Client: The target is a tetratricopeptide repeat protein: MPANEREGTLKSLAGEAEQLAEQHSDEADVLVWQGIILASYARERGGLGALGTAGDARDALEKAIEIDPQGLNGSAYVTLGALYDRAPGRPLGFGNSDTAERMFQRALEIRPDGIDVNYYYAAFLKEEGNKQAAREHALRAVNGTARDNRQASDEALRRDAEALHNQL

The starting nanobody is: EVQLVESGGGLVKPGGSLRLSCAASGFTISNAPTAWFRQAPGKEREFVSKIRESGLTLYADSVKGRFTISRDNAKNSLYLQMNSLRAEDTAVYYCARKDNLWFSRTYIWGQGTLVTVSS

In silico complex, binder last:
Amino acid sequence: MPANEREGTLKSLAGEAEQLAEQHSDEADVLVWQGIILASYARERGGLGALGTAGDARDALEKAIEIDPQGLNGSAYVTLGALYDRAPGRPLGFGNSDTAERMFQRALEIRPDGIDVNYYYAAFLKEEGNKQAAREHALRAVNGTARDNRQASDEALRRDAEALHNQL
Amino acid sequence: EVQLVESGGGLVKPGGSLRLSCAASGFTISNAPTAWFRQAPGKEREFVSKIRESGLTLYADSVKGRFTISRDNAKNSLYLQMNSLRAEDTAVYYCARKDNLWFSRTYIWGQGTLVTVSS
Repeated sequence: MPANEREGTLKSLAGEAEQLAEQHSDEADVLVWQGIILASYARERGGLGALGTAGDARDALEKAIEIDPQGLNGSAYVTLGALYDRAPGRPLGFGNSDTAERMFQRALEIRPDGIDVNYYYAAFLKEEGNKQAAREHALRAVNGTARDNRQASDEALRRDAEALHNQL
Repeated sequence: EVQLVESGGGLVKPGGSLRLSCAASGFTISNAPTAWFRQAPGKEREFVSKIRESGLTLYADSVKGRFTISRDNAKNSLYLQMNSLRAEDTAVYYCARKDNLWFSRTYIWGQGTLVTVSS
């Protein structure tokens, strides 16, 4: 799918997710999906507009984990970790490496062998300069088990983890 | 413009000590993670130590207990105290800062300072 079609599709999905979350504001799983969709939209959007969208994603995810600390079986924490890792730091944005690691560690407590959590944490560790730990988590992602209801996305992440592991 | 300038490298004997400095300009040193990396001849650049925004420190296993990273926010500077030096610590040491741009996974690097540990 071309990048401009991906952005338009994600923008439409983000609007639908926000409407659904307003109608179901006490349902943690709905808020987690809102946060995931907004984070994906922020990634495709880029620029200064992305910072606002990323902040909205963070807010939805943090509200979700207040309601249900499992955060959709750890998915909220993986997404929060990626947001804190990729957002600009002070004074421009909310990015913070300490917070990112806490989120990834919480996700690892919930799903220690998850493909998504181990892939994103490996990418974080590589940027941190911790090549040995990055290699270990990338390998764990390569050997992870795809979630039944997310098979296609998890197999795509496995391929990304293989590429990452080969670079390490 | 972000700049990192290392100093303090030199020749030391095994078992000796050396203190590296990195003067930062163009950013506040406590607002981003900063790190030391090193590159020995013929090898890839490798992680040595990092200090995060909070002051939390991380070390490569090969230097734990021997090296200490610190920063002085008033001087906007990063330091690496290297004790009990070994021949395998011989390398060019680089000061680095995490690039704070969206979706960038790169570092901003200094020019490096040479540390030689030799009898």

Consultant: All structures and binding outcomes here are computed predictions, not measurements.

Client: Numbering each chain sequentially, binder F103 in CDR3 rests against target A42 and R43. Is F103M a good idea or a bad idea for binding?

Consultant: Good idea: predicted affinity rises, and this becomes the baseline. Methionine keeps target R43 and adds packing and a backbone-to-backbone hydrogen bond with R86, while binder L58 picks up target E128. A flexible side chain may let the loop settle closer.

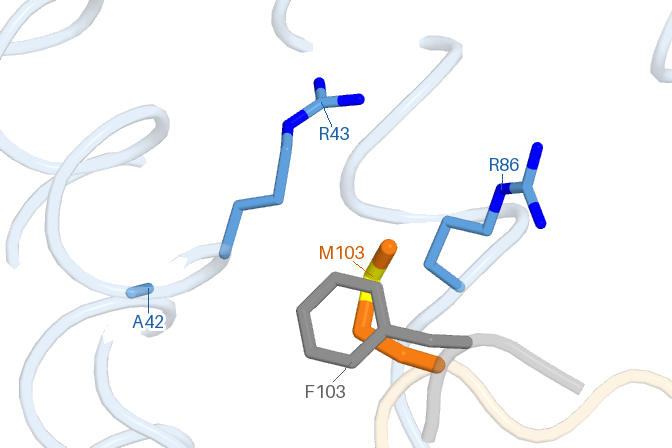
F103M beside target A42, R43 and R86, with the old side chain gray, the new one orange and target residues blue. Each close-up shows one of several predicted models, with close polar atoms joined by dashes; the text counts only contacts that most of the models share.

Client: Binder L56 in CDR2 grazes target D98, and R105 in CDR3 forms a salt bridge with target E127, close to positively charged R86. Any binding penalty from L56F+R105K?

Consultant: None predicted, and no bonus either, so the baseline stays. Phenylalanine still only grazes target D98, and lysine packs against E127 without the bridge.

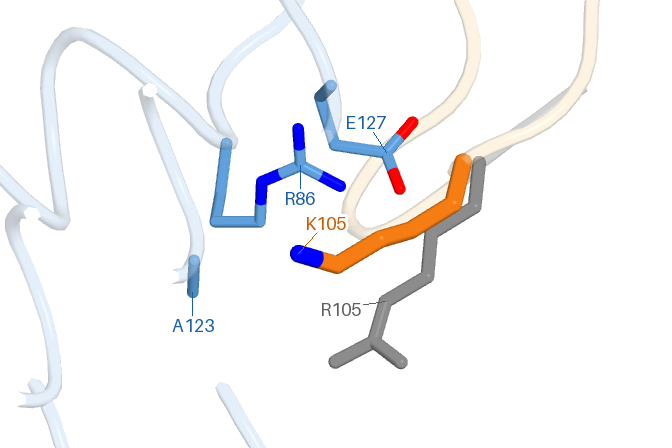
R105K with target R86, A123 and E127.

Client: Binder S54 in CDR2 hydrogen-bonds to target D98 through backbone and side chain, while L101 in CDR3 brushes target R86 and P88. Does the S54D+L101G variant hold on more tightly?

Consultant: Seemingly not; its modelled grip loosens sharply, with no reliable pose. Aspartate may repel target D98, and glycine may slacken CDR3, but their effects aren't separated.

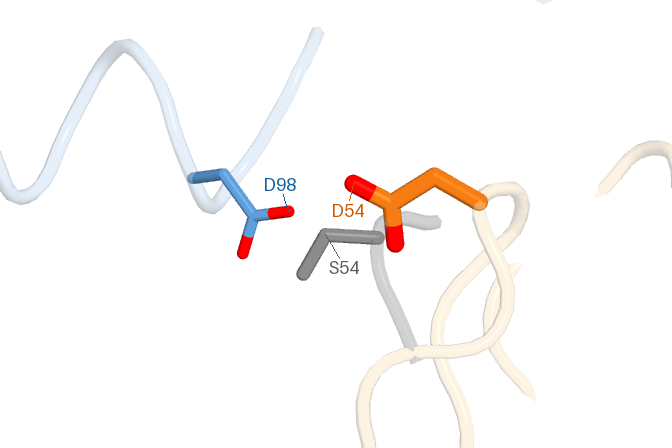
S54D with target D98.

Client: Binder N31 in CDR1 lies against target R90. Binder R52 in CDR2 contacts target S97 and forms salt bridges with D98, E101 and E128. Any binding benefit from N31L+R52Y?

Consultant: None. It's a large predicted liability, and the binder's placement becomes uncertain. Removing a positive charge from that acidic cluster is a likely cause, though N31L could contribute.

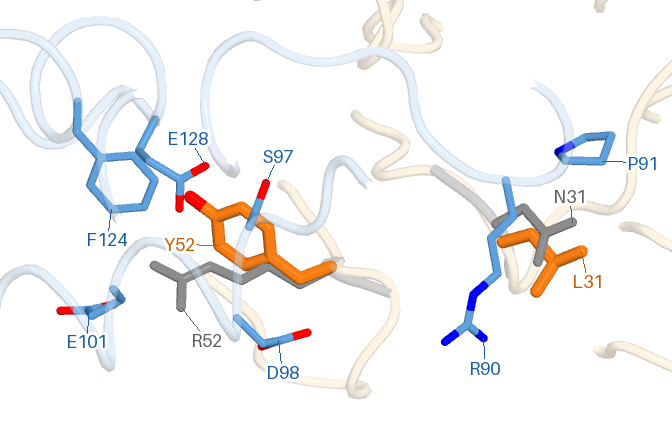
N31L+R52Y laid onto the baseline pose, with target R90, S97, D98, E101 and E128.

Client: Binder Y107 in CDR3 scarcely reaches target E127. Is binding lower or higher after Y107K?

Consultant: Higher, by prediction, so this is the new baseline. Lysine forms a salt bridge with target E127, and that charge pairing probably explains the gain.

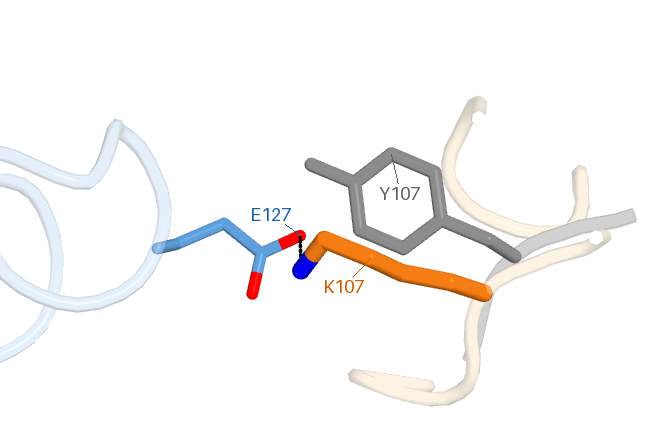
Y107K with target E127.

Client: Binder S54 hydrogen-bonds to target D98. Binder R105 pairs with target D85 and E127, leans on R86 and bonds to the A123 backbone. S54T+R105K: good idea or bad idea?

Consultant: Bad idea; predicted binding drops steeply, leaving no dependable pose. Since R105K was tolerated alongside L56F, threonine's extra methyl may be crowding target D98, but neither substitution is isolated here.

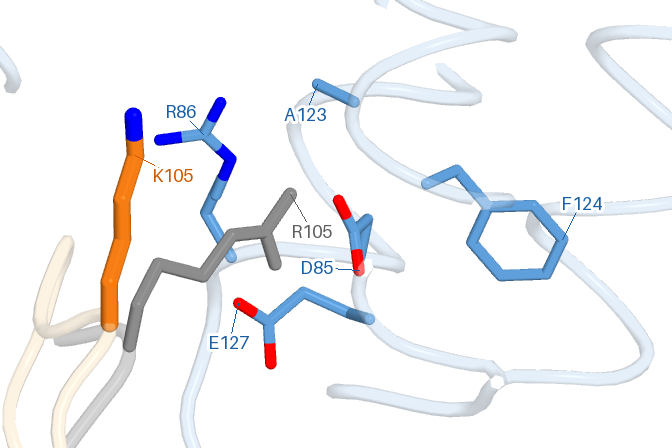
R105K with target D85, R86, A123, F124 and E127.

Client: Binder N100 in CDR3 sits against target P88 and hydrogen-bonds to the G89 backbone. Any penalty from N100F?

Consultant: Yes, a large predicted penalty. The ring contacts target P88, G89 and L92 but cannot make that hydrogen bond. Binder W102 also loses target L83, and binder R105 its bond to target A123, suggesting that the bulk displaces the loop.

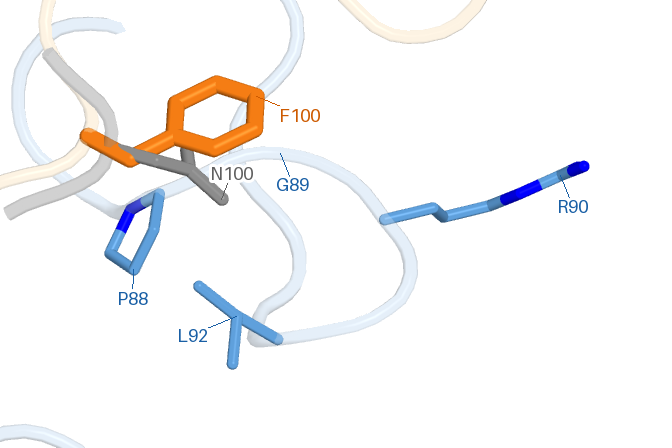
N100F with target P88, G89, R90 and L92.

Client: Binder L101 only skims target R86 and P88. Does the L101I variant hold on more tightly?

Consultant: Seemingly not; its computed grip stays similar, and the baseline keeps leucine. Isoleucine just skims target R86, so this conservative swap probably has little to disturb.

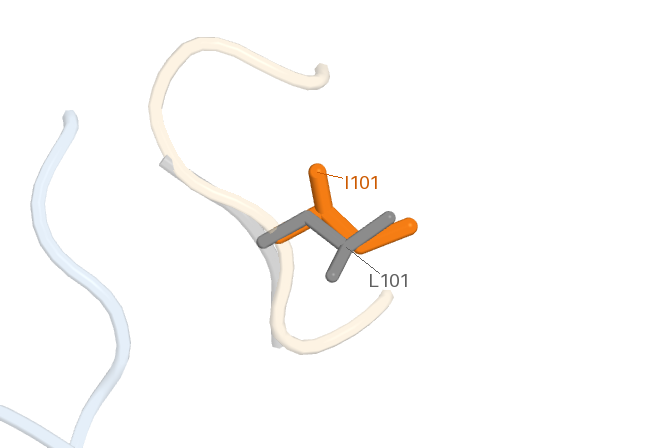
L101I, with no target residue close enough to draw.

Client: Binder W102 in CDR3 hydrogen-bonds to the target's A42 backbone and covers A42, A50, A54, L83, R86, A87 and P88. Any benefit from W102K?

Consultant: None. It's a severe liability in the predictions. Lysine makes only glancing contact with target R86 and P88. Binder K98 gains backbone bonds, but binder M103 and R105 lose theirs to target R86 and A123. A positive charge probably suits this largely nonpolar patch beside an arginine poorly.

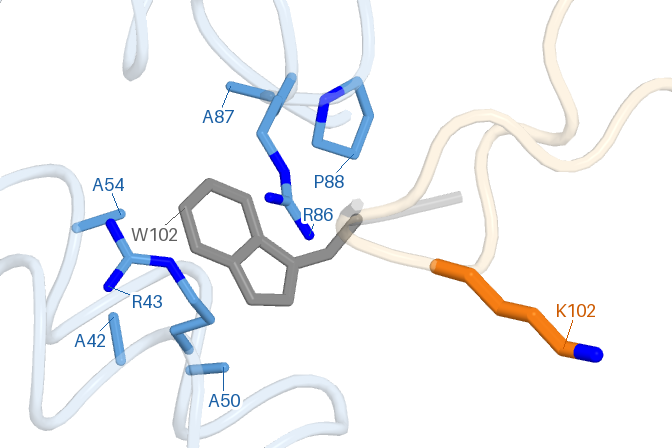
W102K with target A42, A50, A54, R86, A87 and P88.

Client: Back to binder N100, which touches target P88 and bonds to G89. Is binding lower or higher after N100S?

Consultant: Lower, as modelled. Serine hardly reaches target P88 and L92, and binder W102 loses its packing against target P88. Serine is presumably too short to keep the hydrogen bond.

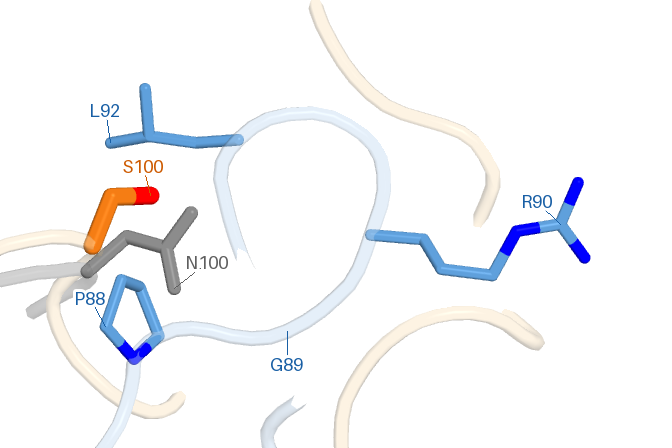
N100S with target P88, G89, R90 and L92.

Client: And N100Q, starting from those same contacts: good idea or bad idea?

Consultant: Neither, really. Predicted binding holds steady, and asparagine stays. Glutamine preserves both contacts, although binder W102 again loses target P88. Of these replacements, only the one that keeps the backbone hydrogen bond is tolerated, which suggests that bond matters.

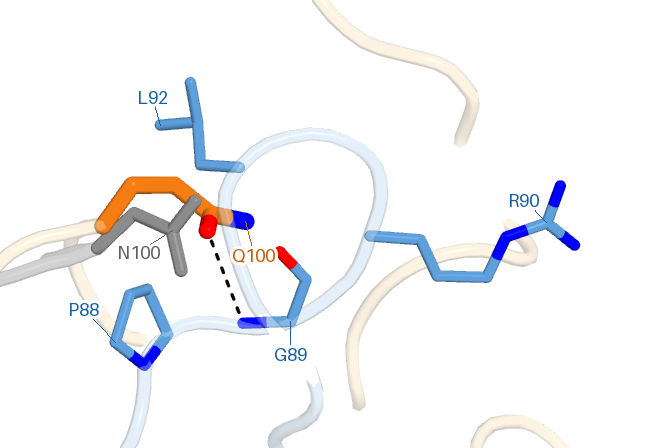
N100Q with target P88, G89, R90 and L92.

Client: Binder A32 in CDR1 has no lasting target contact, while W102 covers the patch around target A50, A54 and A87. Any penalty from A32V+W102G?

Consultant: None; it's a large predicted bonus, and both join the baseline. Valine packs against target G89, while glycine merely brushes G46, G47 and A50. Binder N31 gains a hydrogen bond to target R90, and binder K98 one to the target's A87 backbone. Binder N100 leaves target P88 and G89 for the D85 backbone.

Binder M103 gives up target R43 and now lies on A50, L51, A54, R86 and A87, much of tryptophan's former patch. Glycine may allow the loop to repack this way, but the credit belongs to the pair.

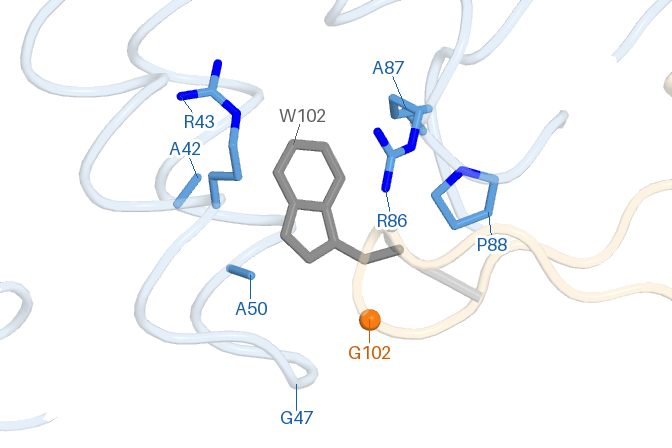
W102G with target A42, G47, A50, R86, A87 and P88.

Client: Binder G102 sits lightly by target G46, G47 and A50. Does the G102Q variant hold on more tightly?

Consultant: Seemingly not; its predicted grip loosens greatly. Glutamine only grazes target G47, so the contacts explain little. The rearranged loop may need glycine's small size or backbone freedom.

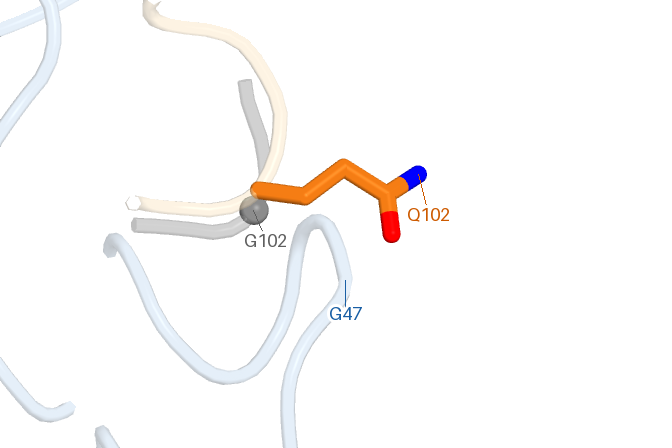
G102Q with target G47.

Client: Binder R105 now forms a salt bridge with target D85 and rests on R86 and E127. Any benefit from R105K alone?

Consultant: None. It's a predicted liability. Lysine keeps target D85 and E127 but loses the packing against R86, which arginine's flat guanidinium group may provide better. The earlier neutral result involved a different baseline and an accompanying L56F.

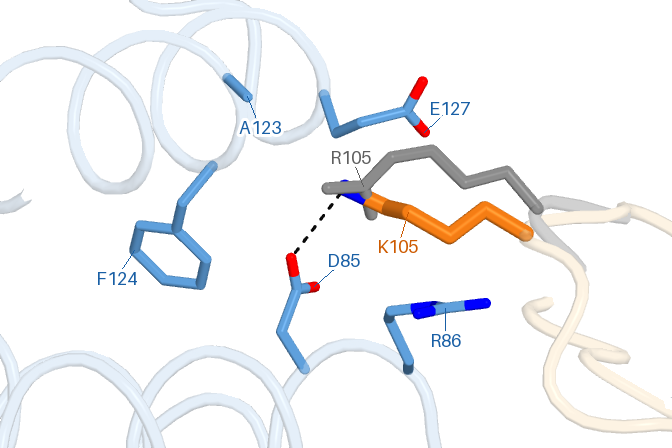
R105K with target D85, R86, A123, F124 and E127.

Client: Binder D99 in CDR3 makes only faint contact with target P88. Is binding lower or higher after D99M?

Consultant: Much lower, by prediction. Methionine finds no stable target contact. Binder K98 and N100 gain new bonds, but binder V32 loses target G89, and binder K98 and M103 lose their bonds to target A87 and R86, respectively. Aspartate may help shape the loop from within.

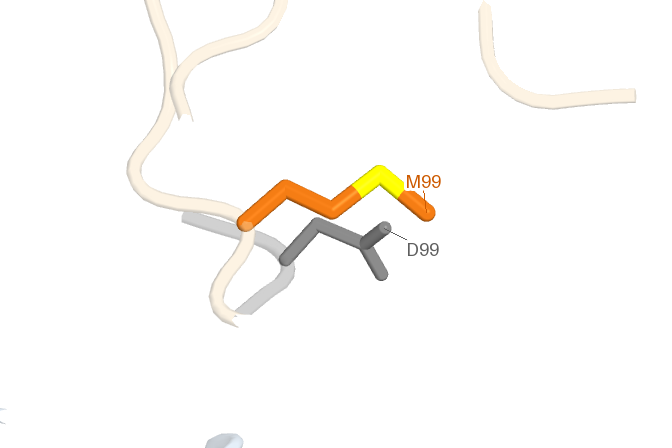
D99M, with no target residue close enough to draw.

Client: Which design comes out best overall?

Consultant: The one carrying A32V+W102G+F103M+Y107K, predicted to bind far better than the start, with a confidently modelled interface: EVQLVESGGGLVKPGGSLRLSCAASGFTISNVPTAWFRQAPGKEREFVSKIRESGLTLYADSVKGRFTISRDNAKNSLYLQMNSLRAEDTAVYYCARKDNLGMSRTKIWGQGTLVTVSS

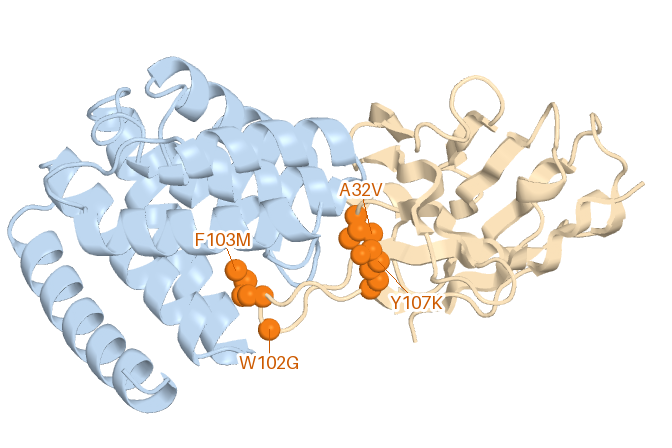
The final complex, with the target pale blue, the binder pale orange and the side chains that differ from the start as orange spheres.

Client: So what does this target want from a binder?

Consultant: The predictions favor positive side chains facing its acidic residues: binder K50 and R52 at the target's D98, E101 and E128 cluster, arginine at binder 105 against target D85, and lysine at binder 107 against target E127. They also favor hydrogen bonds, from a small serine at binder 54 to target D98, and from binder K98 and an amide at 100 to the target backbone.

For packing, they favor methionine at binder 103 on the patch around target A50, and valine at binder 32 together with glycine at 102. Binder D99 is worth keeping despite its scant contact. On the binder, they disfavor lysine or glutamine at 102, phenylalanine or serine at 100, and the paired substitutions that disturb R52 or S54.